# Mutating a nanobody against a BrnT family toxin

This site on a BrnT family toxin poses a problem of mixed chemistry. Nonpolar side chains lie beside acidic ones and exposed backbone, so a binder must cover the greasy surface without leaving polar groups cut off from both water and hydrogen-bond partners.

Target sequence: MDFLKLSGFEWDEGNLKKILERIDPHIVEMAFLGEPWVALSQKFSKGEPRWFLINQVENRHVFVVFTIRGNKIRVVSARRMHSKEVKHYEKEFKKKEKTD

Starting nanobody: QVKLEESGGGLVQAGRSLRLSCAASEHTSSILTAGWFRQAPGKERESVAVISLSTGRTSYADSVKGRFTISRDNAKKTLYLQMNSLKPEDTAVYYCAARYLGQSLNQSWGQGTQVTVSS

In silico complex, binder last:
């Protein structure tokens, strides 16, 4: 797959097909630019560090779980957020950014 | 650390064009995505145009589709925004930004360049 060899993102058979069922990988990549909320996830960290990322792309909130491997980002999970999830994020996580 | 420097802003009449440039210093192949944002007085900074450096795919704000074009010159390590058919509503400080991987996931912003569109 030509896409996998030209990216600072790591895409392969292990993550790409599942991500494509939910969201365009290019939308996921674009979510990393701008002013995303990014935090380390204890819940999703299983033997390697994993982070959450939330941002808007084309007026829709995107939720991404990722890890860093070498000089590349590996997306573990990604999807669009439902409106109730967006409200919860704004209430709970944006307030916690002040304490961190 | 990636340092970004914008140029090409100025005062221009509506209907005319400008081309913004963003030069990257200490650029490596670790830059993931790059783009242009703008902030008008009293408003929050908004995305204008974004490009994936791996695929060249682009995304634009609805308000600029068909008028603005983001592009890059890898040899010059430069990102461009061609702004055609400018409107007074495009008046803003324009920033370039790049997401890159160093010791951690980092992002750099340029200092901003003013674009003022008179009617």

Every structure and outcome here comes from prediction rather than measurement. Residues are numbered sequentially along each chain, not by an antibody scheme. Each trial mutates the incumbent, the best binder so far, and is compared with it.

## Thr33→Leu/Val50→Leu/Gln107→Ile

With these mutations, predicted affinity falls sharply. Originally, binder Thr33 rests against target Glu29, Val50 against target Met30 and Leu33, and Gln107 hydrogen-bonds to the backbone of target Gly34. The variant cannot be placed reliably. Isoleucine cannot make that bond, and the leucines may crowd the interface.

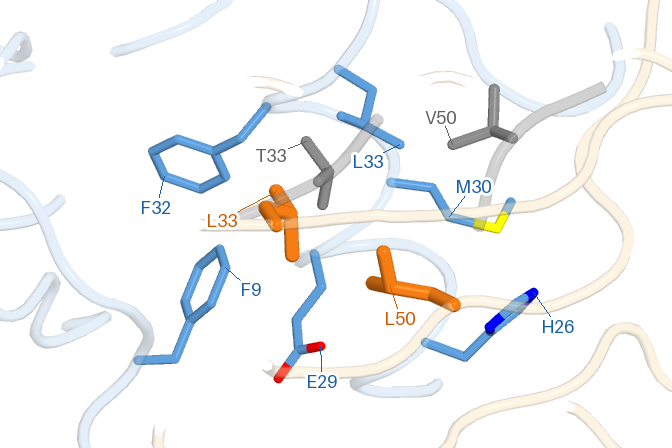
Thr33→Leu/Val50→Leu near target Glu29, Met30 and Leu33, with old side chains gray, new ones orange and target residues blue. Dashes in these pictures mark polar contacts in a single prediction; the text follows the consensus of the predictions, so the two can differ.

## Thr33→Val/Leu53→Trp

As far as predicted binding goes, this pair is neutral. The pose shifts, and binder residue 33, losing its hydroxyl, trades target Glu29 for nonpolar Leu33. Neither side chain at binder position 53 makes a lasting contact. The starting design stays.

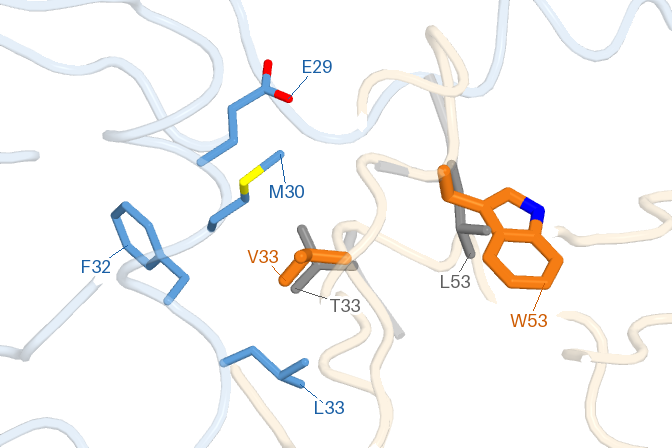
Thr33→Val/Leu53→Trp with target Glu29 and Leu33.

## Thr33→Val/Ala34→Met/Leu53→Trp/Gln103→Gly

For modelled binding, this set is beneficial, and it becomes the incumbent. Binder Val33 now lies against target Glu29, Met30 and Leu33. Binder residue 34 still only grazes target Leu33, while 53 and 103 have no consistent partner. Ala34→Met and Gln103→Gly separate this trial from the previous one, yet their contacts do not explain the gain.

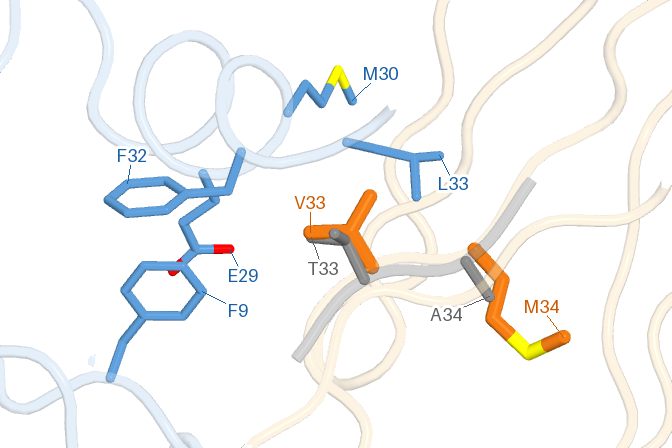
Thr33→Val/Ala34→Met with target Glu29, Met30 and Leu33.

## Met34→Asp/Ser54→Val/Thr55→Asp

The predicted binding verdict on this trio: much worsened, with no dependable pose. In the incumbent's CDR2 loop, Ser54 meets target Leu6 and Thr55 meets target His26. Adding negative charges against an acid-bearing surface may be costly.

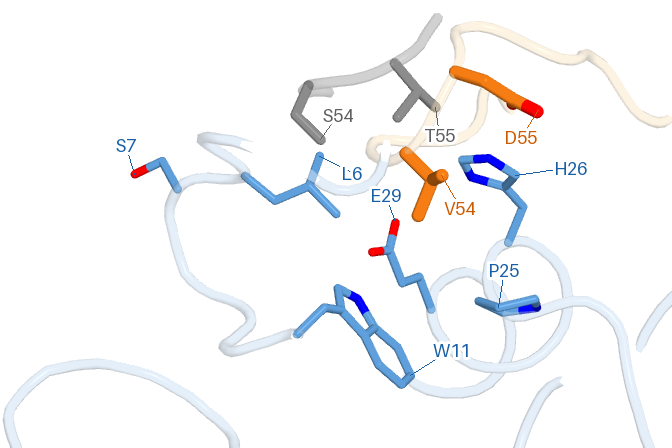
Ser54→Val/Thr55→Asp, overlaid on the earlier pose, near target Leu6, His26 and Glu29.

## Leu32→Ala/Leu101→Ser

With both leucines replaced, computed affinity falls. Binder Leu32 covers target Gly8 and Phe9, while Leu101, in CDR3, covers target Gly8, Asn71, Lys72 and Ile73. Their smaller replacements only brush the surface, suggesting that lost nonpolar packing is the cost.

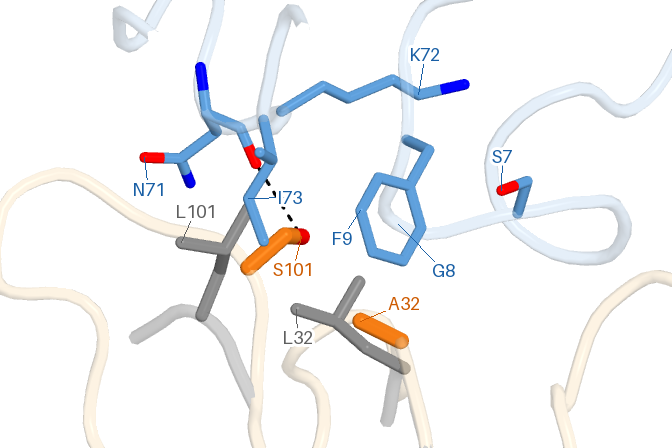
Leu32→Ala/Leu101→Ser near target Gly8, Phe9 and Asn71.

## Ser30→Leu/Leu32→Trp/Arg99→Ile/Gln107→Leu

For expected binding, these mutations are highly detrimental, and no convincing complex emerges. Binder Ser30 is peripheral, but Arg99 and Gln107 hydrogen-bond to the backbone of target Phe32 and Gly34, respectively. Hydrocarbon side chains cannot do this, and tryptophan may overfill the space beside target Phe9.

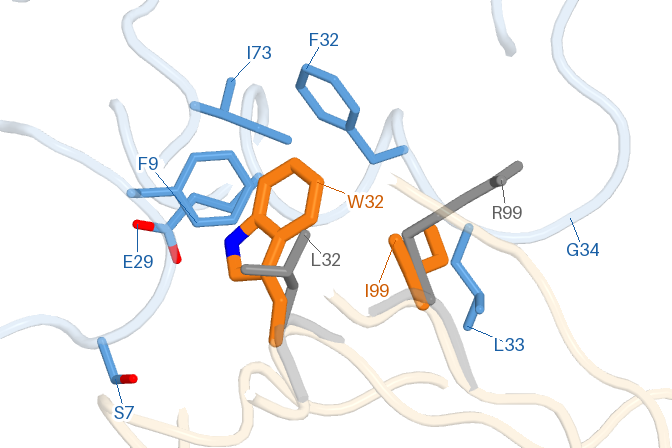
Leu32→Trp/Arg99→Ile, overlaid on the earlier pose, near target Phe9 and Phe32.

## Ile31→Ala/Leu32→Phe/Gly102→Leu

This combination is predicted to be very harmful to binding, leaving the pose uncertain. Binder Ile31 has no stable contact, and Gly102 just reaches target Asn71. A rigid ring may fit target Gly8 and Phe9 less well than leucine does, or losing glycine may strain CDR3.

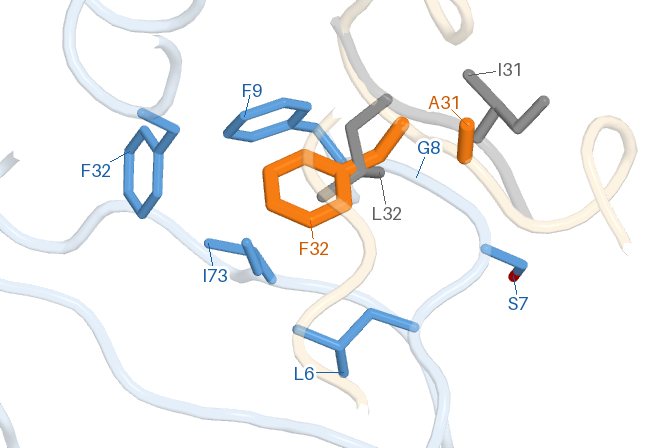
Ile31→Ala/Leu32→Phe near target Gly8 and Phe9.

## Val50→Ala/Arg99→Pro

The computed verdict on this pair: binding greatly worsened, with no trustworthy placement. Alanine would reach less of target Met30 and Leu33. Proline cannot replace arginine's bond to target Phe32 and may distort CDR3.

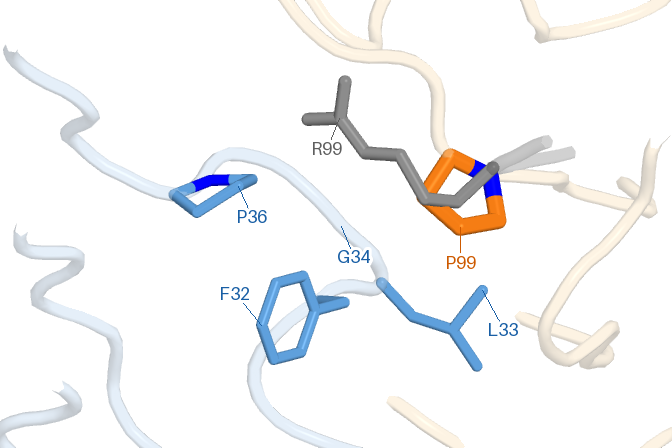
Arg99→Pro near target Phe32 and Leu33.

## Thr58→Leu/Ser59→Gly/Ala98→Leu

With these changes, modelled affinity drops steeply and the pose is unresolved. Glycine removes the binder side chain that touches target Met30 and hydrogen-bonds to target Glu58. Binder Thr58 and Ala98 scarcely meet the target, so leucines there might instead disturb the nanobody's own structure.

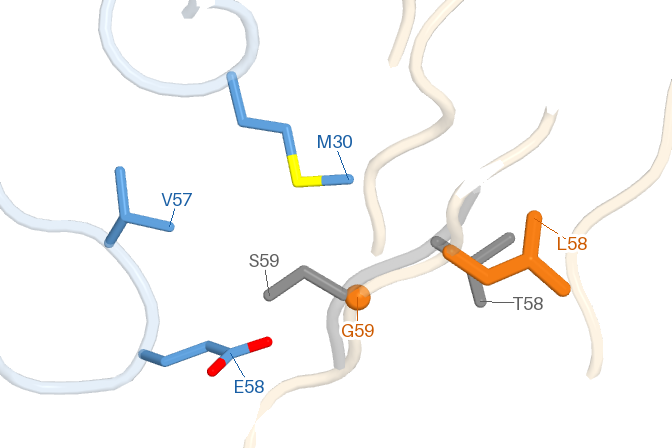
Thr58→Leu/Ser59→Gly, overlaid on the earlier pose, near target Met30 and Glu58.

## Gly35→Phe/Arg99→Leu

As far as computed binding goes, this pair is severely detrimental, yielding no reliable complex. Binder Gly35 skims target Leu33, where a phenyl ring may lack room. Leucine also forfeits arginine's bond to the target backbone.

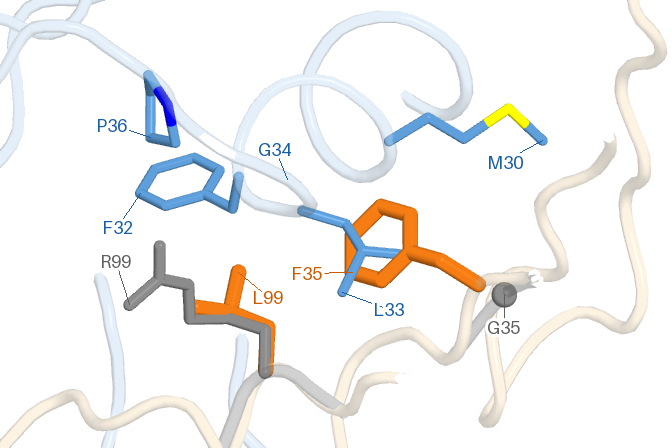
Gly35→Phe/Arg99→Leu, overlaid on the earlier pose, near target Phe32 and Leu33.

## Met34→Ile/Leu101→Pro/Gly102→Pro

For predicted binding, this trio is very harmful, and its contacts cannot be assigned. Binder Met34 hardly touches the target, whereas Leu101 lies along target Asn71 to Ile73. Consecutive prolines could bend CDR3 away from that patch.

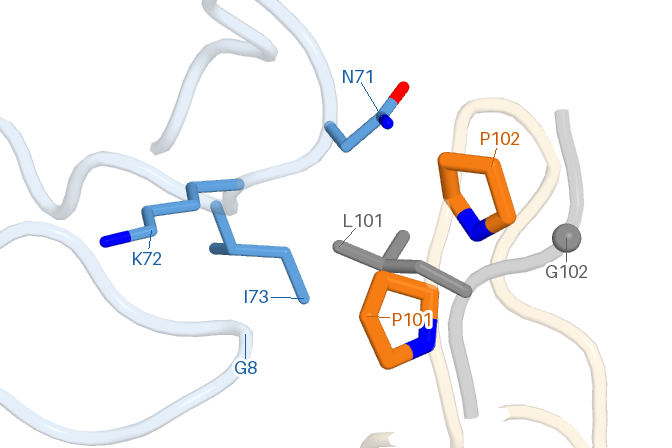
Leu101→Pro/Gly102→Pro near target Asn71, Lys72 and Ile73.

## Ser52→Gly/Ala97→Ile/Leu101→Tyr

The modelled binding verdict on this set: far worse, without a credible pose. Binder Ser52 loses the hydroxyl that bonds to target Glu29. Isoleucine beside target Leu33 and tyrosine beside target Asn71 may also be too bulky.

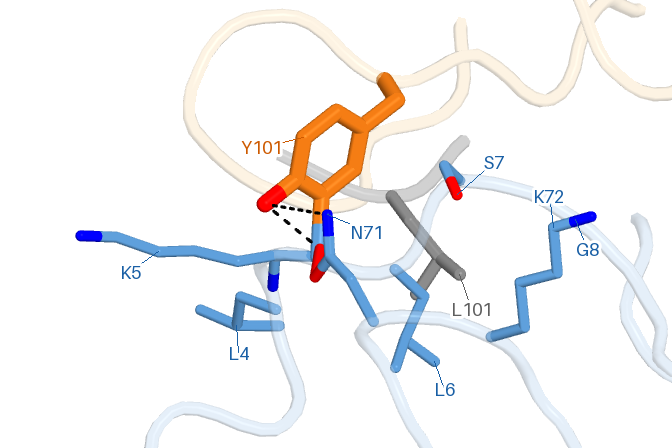
Leu101→Tyr near target Gly8, Asn71 and Lys72.

## Arg99→Ala/Gly102→Arg

With this pair, predicted affinity rises substantially, giving a new incumbent. Binder residue 99 gives up its bond to target Phe32 and settles against target Leu33. Binder Gln107 now bonds to that Phe32 backbone and touches target Leu33, while framework Arg45 gains a salt bridge to target Glu35. Binder Arg102, like the glycine before it, only grazes target Asn71. A small residue at 99 plausibly lets its neighbours seat better, though neither mutation is tested alone.

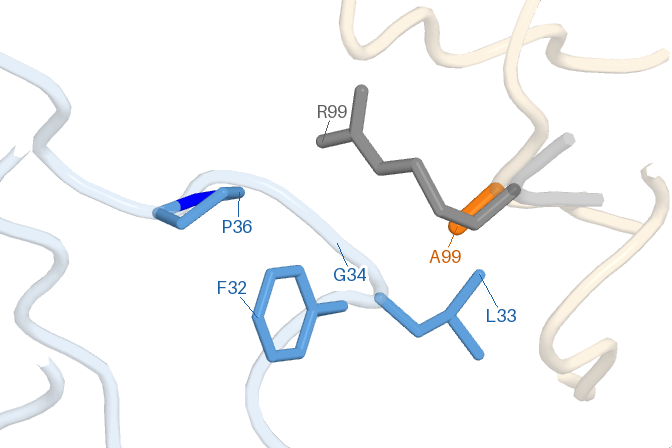
Arg99→Ala near target Phe32 and Leu33.

## Ser29→Asp/Ala99→Leu/Leu101→Val

In terms of expected binding, these mutations are strongly detrimental. Binder Leu99 reaches target Phe9 and Phe32 as well as Leu33, but Gln107 loses its backbone bond and Ser54 leaves target Ser7. Binder Val101 keeps target Asn71 and Ile73 while losing Ile68 and Lys72, and binder residue 29 remains unengaged. Extra packing at 99 may come at the price of a neighbour's hydrogen bond.

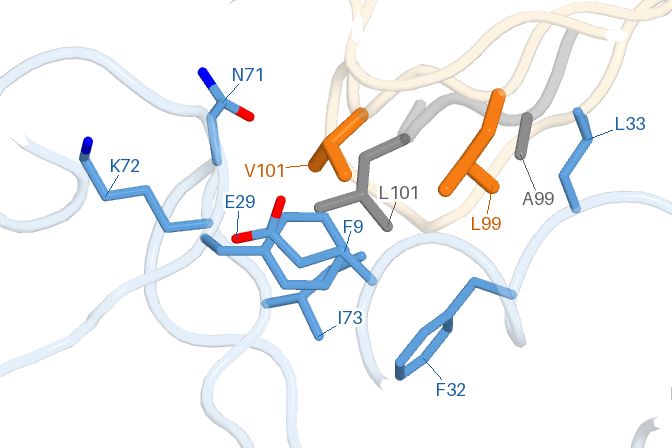
Ala99→Leu/Leu101→Val near target Phe9, Phe32 and Ile73.

## Leu32→Trp/Ser54→Val/Arg57→Ile/Leu101→Pro

For computed binding, this set is very harmful, and no pose is secure. Isoleucine cannot keep binder Arg57's salt bridge to target Asp24. Binder Ser54, against target Ser7, and both leucines touching target Ile73 change too, so the cause may be shared.

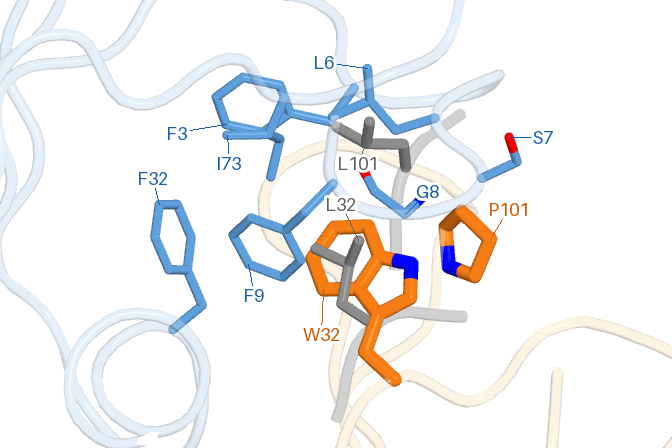
Leu32→Trp/Leu101→Pro near target Gly8, Phe9 and Ile73.

## Thr28→Ile/Leu101→Val/Ser104→Gly

The predicted binding verdict on this trio: improved, making it the incumbent. Binder Val101 again keeps only target Asn71 and Ile73, so valine alone seems unlikely to explain the earlier loss. Binder residue 28 has no steady partner, and 104 still skims target Ile68.

The gains appear indirect. In CDR1, Ser30 now hydrogen-bonds to target Asn71's side chain and backbone, and Ile31 pairs backbone to backbone with target Gly8. These may outweigh losing binder Ser59's bond to target Glu58 and Gln107's packing against target Leu33.

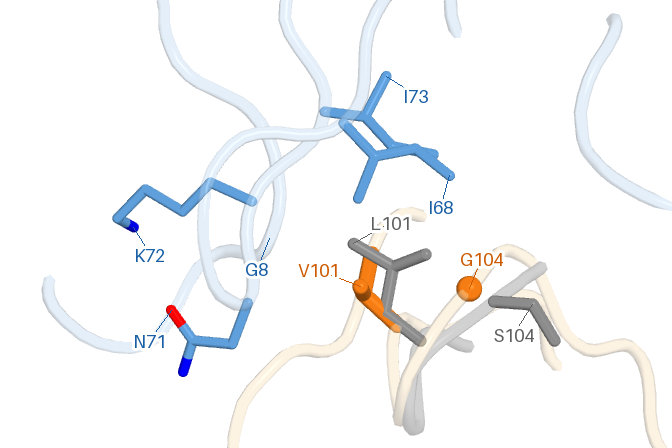
Leu101→Val/Ser104→Gly near target Ile68, Asn71 and Ile73.

## Ser52→Pro/Trp53→Phe/Ser59→Gly

With these mutations, predicted affinity stays about where it was, and the incumbent remains. Binder Pro52 replaces a hydrogen bond to target Glu29 with packing, and Phe53 engages target Phe3, Leu6 and Ser7, a patch tryptophan hardly reaches. Binder Gly59 loses serine's bond to target His26 and most contact with target Met30. These and other gains and losses appear to cancel.

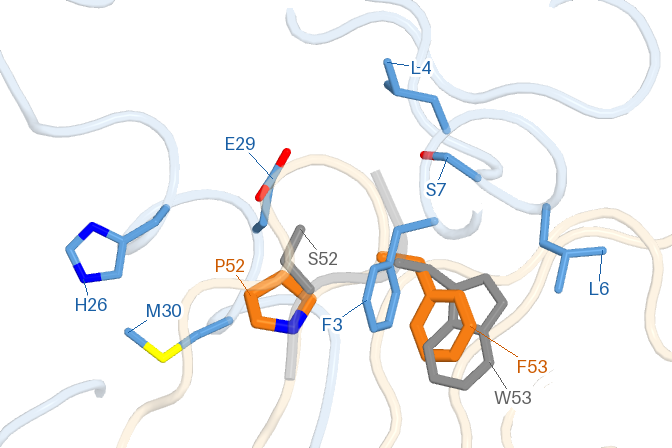
Ser52→Pro/Trp53→Phe near target Phe3, Leu6 and Glu29.

## What this target wants

The best design carries Thr28→Ile/Thr33→Val/Ala34→Met/Leu53→Trp/Arg99→Ala/Leu101→Val/Gly102→Arg/Gln103→Gly/Ser104→Gly. Its interface is confidently modelled, and it is predicted to bind far better than the start.

Final sequence: QVKLEESGGGLVQAGRSLRLSCAASEHISSILVMGWFRQAPGKERESVAVISWSTGRTSYADSVKGRFTISRDNAKKTLYLQMNSLKPEDTAVYYCAAAYVRGGLNQSWGQGTQVTVSS

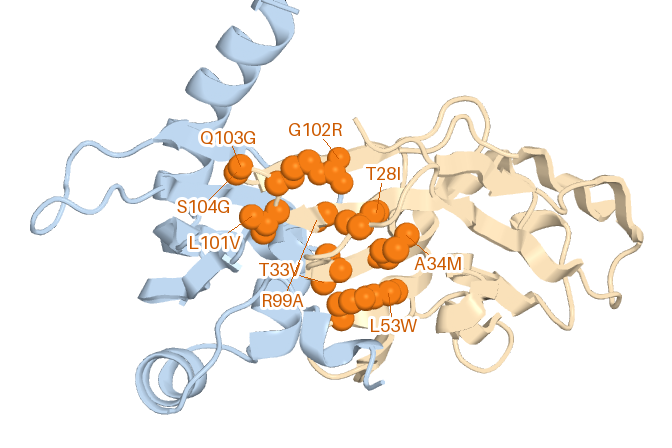
The final complex, with the target pale blue, the binder pale orange and side chains that differ from the start as orange spheres.

The predictions favor modest aliphatic side chains over the target's nonpolar centre. Binder Val33, Val50, Ala97 and Ala99 join framework Phe37 around target Leu33, while binder Leu32, Val101 and Leu105 gather at target Ile73. Leucine fares best at binder position 32, alanine at 99, and valine or leucine at 101.

Around this centre, they favor matched polar partners: binder Arg45 and Arg57 for target Glu35 and Asp24, and hydrogen bonds from binder Ser30, Gln107 and the Ile31 backbone to the target's main chain. Binder Ser52 and Ser59 also form hydrogen bonds, but seem replaceable when packing grows nearby.

They disfavor designs with aromatic rings at binder position 32, leucine or isoleucine at 99, prolines in CDR3 or added aspartates. Every trial combines mutations, so each of these preferences is an inference rather than an isolated effect.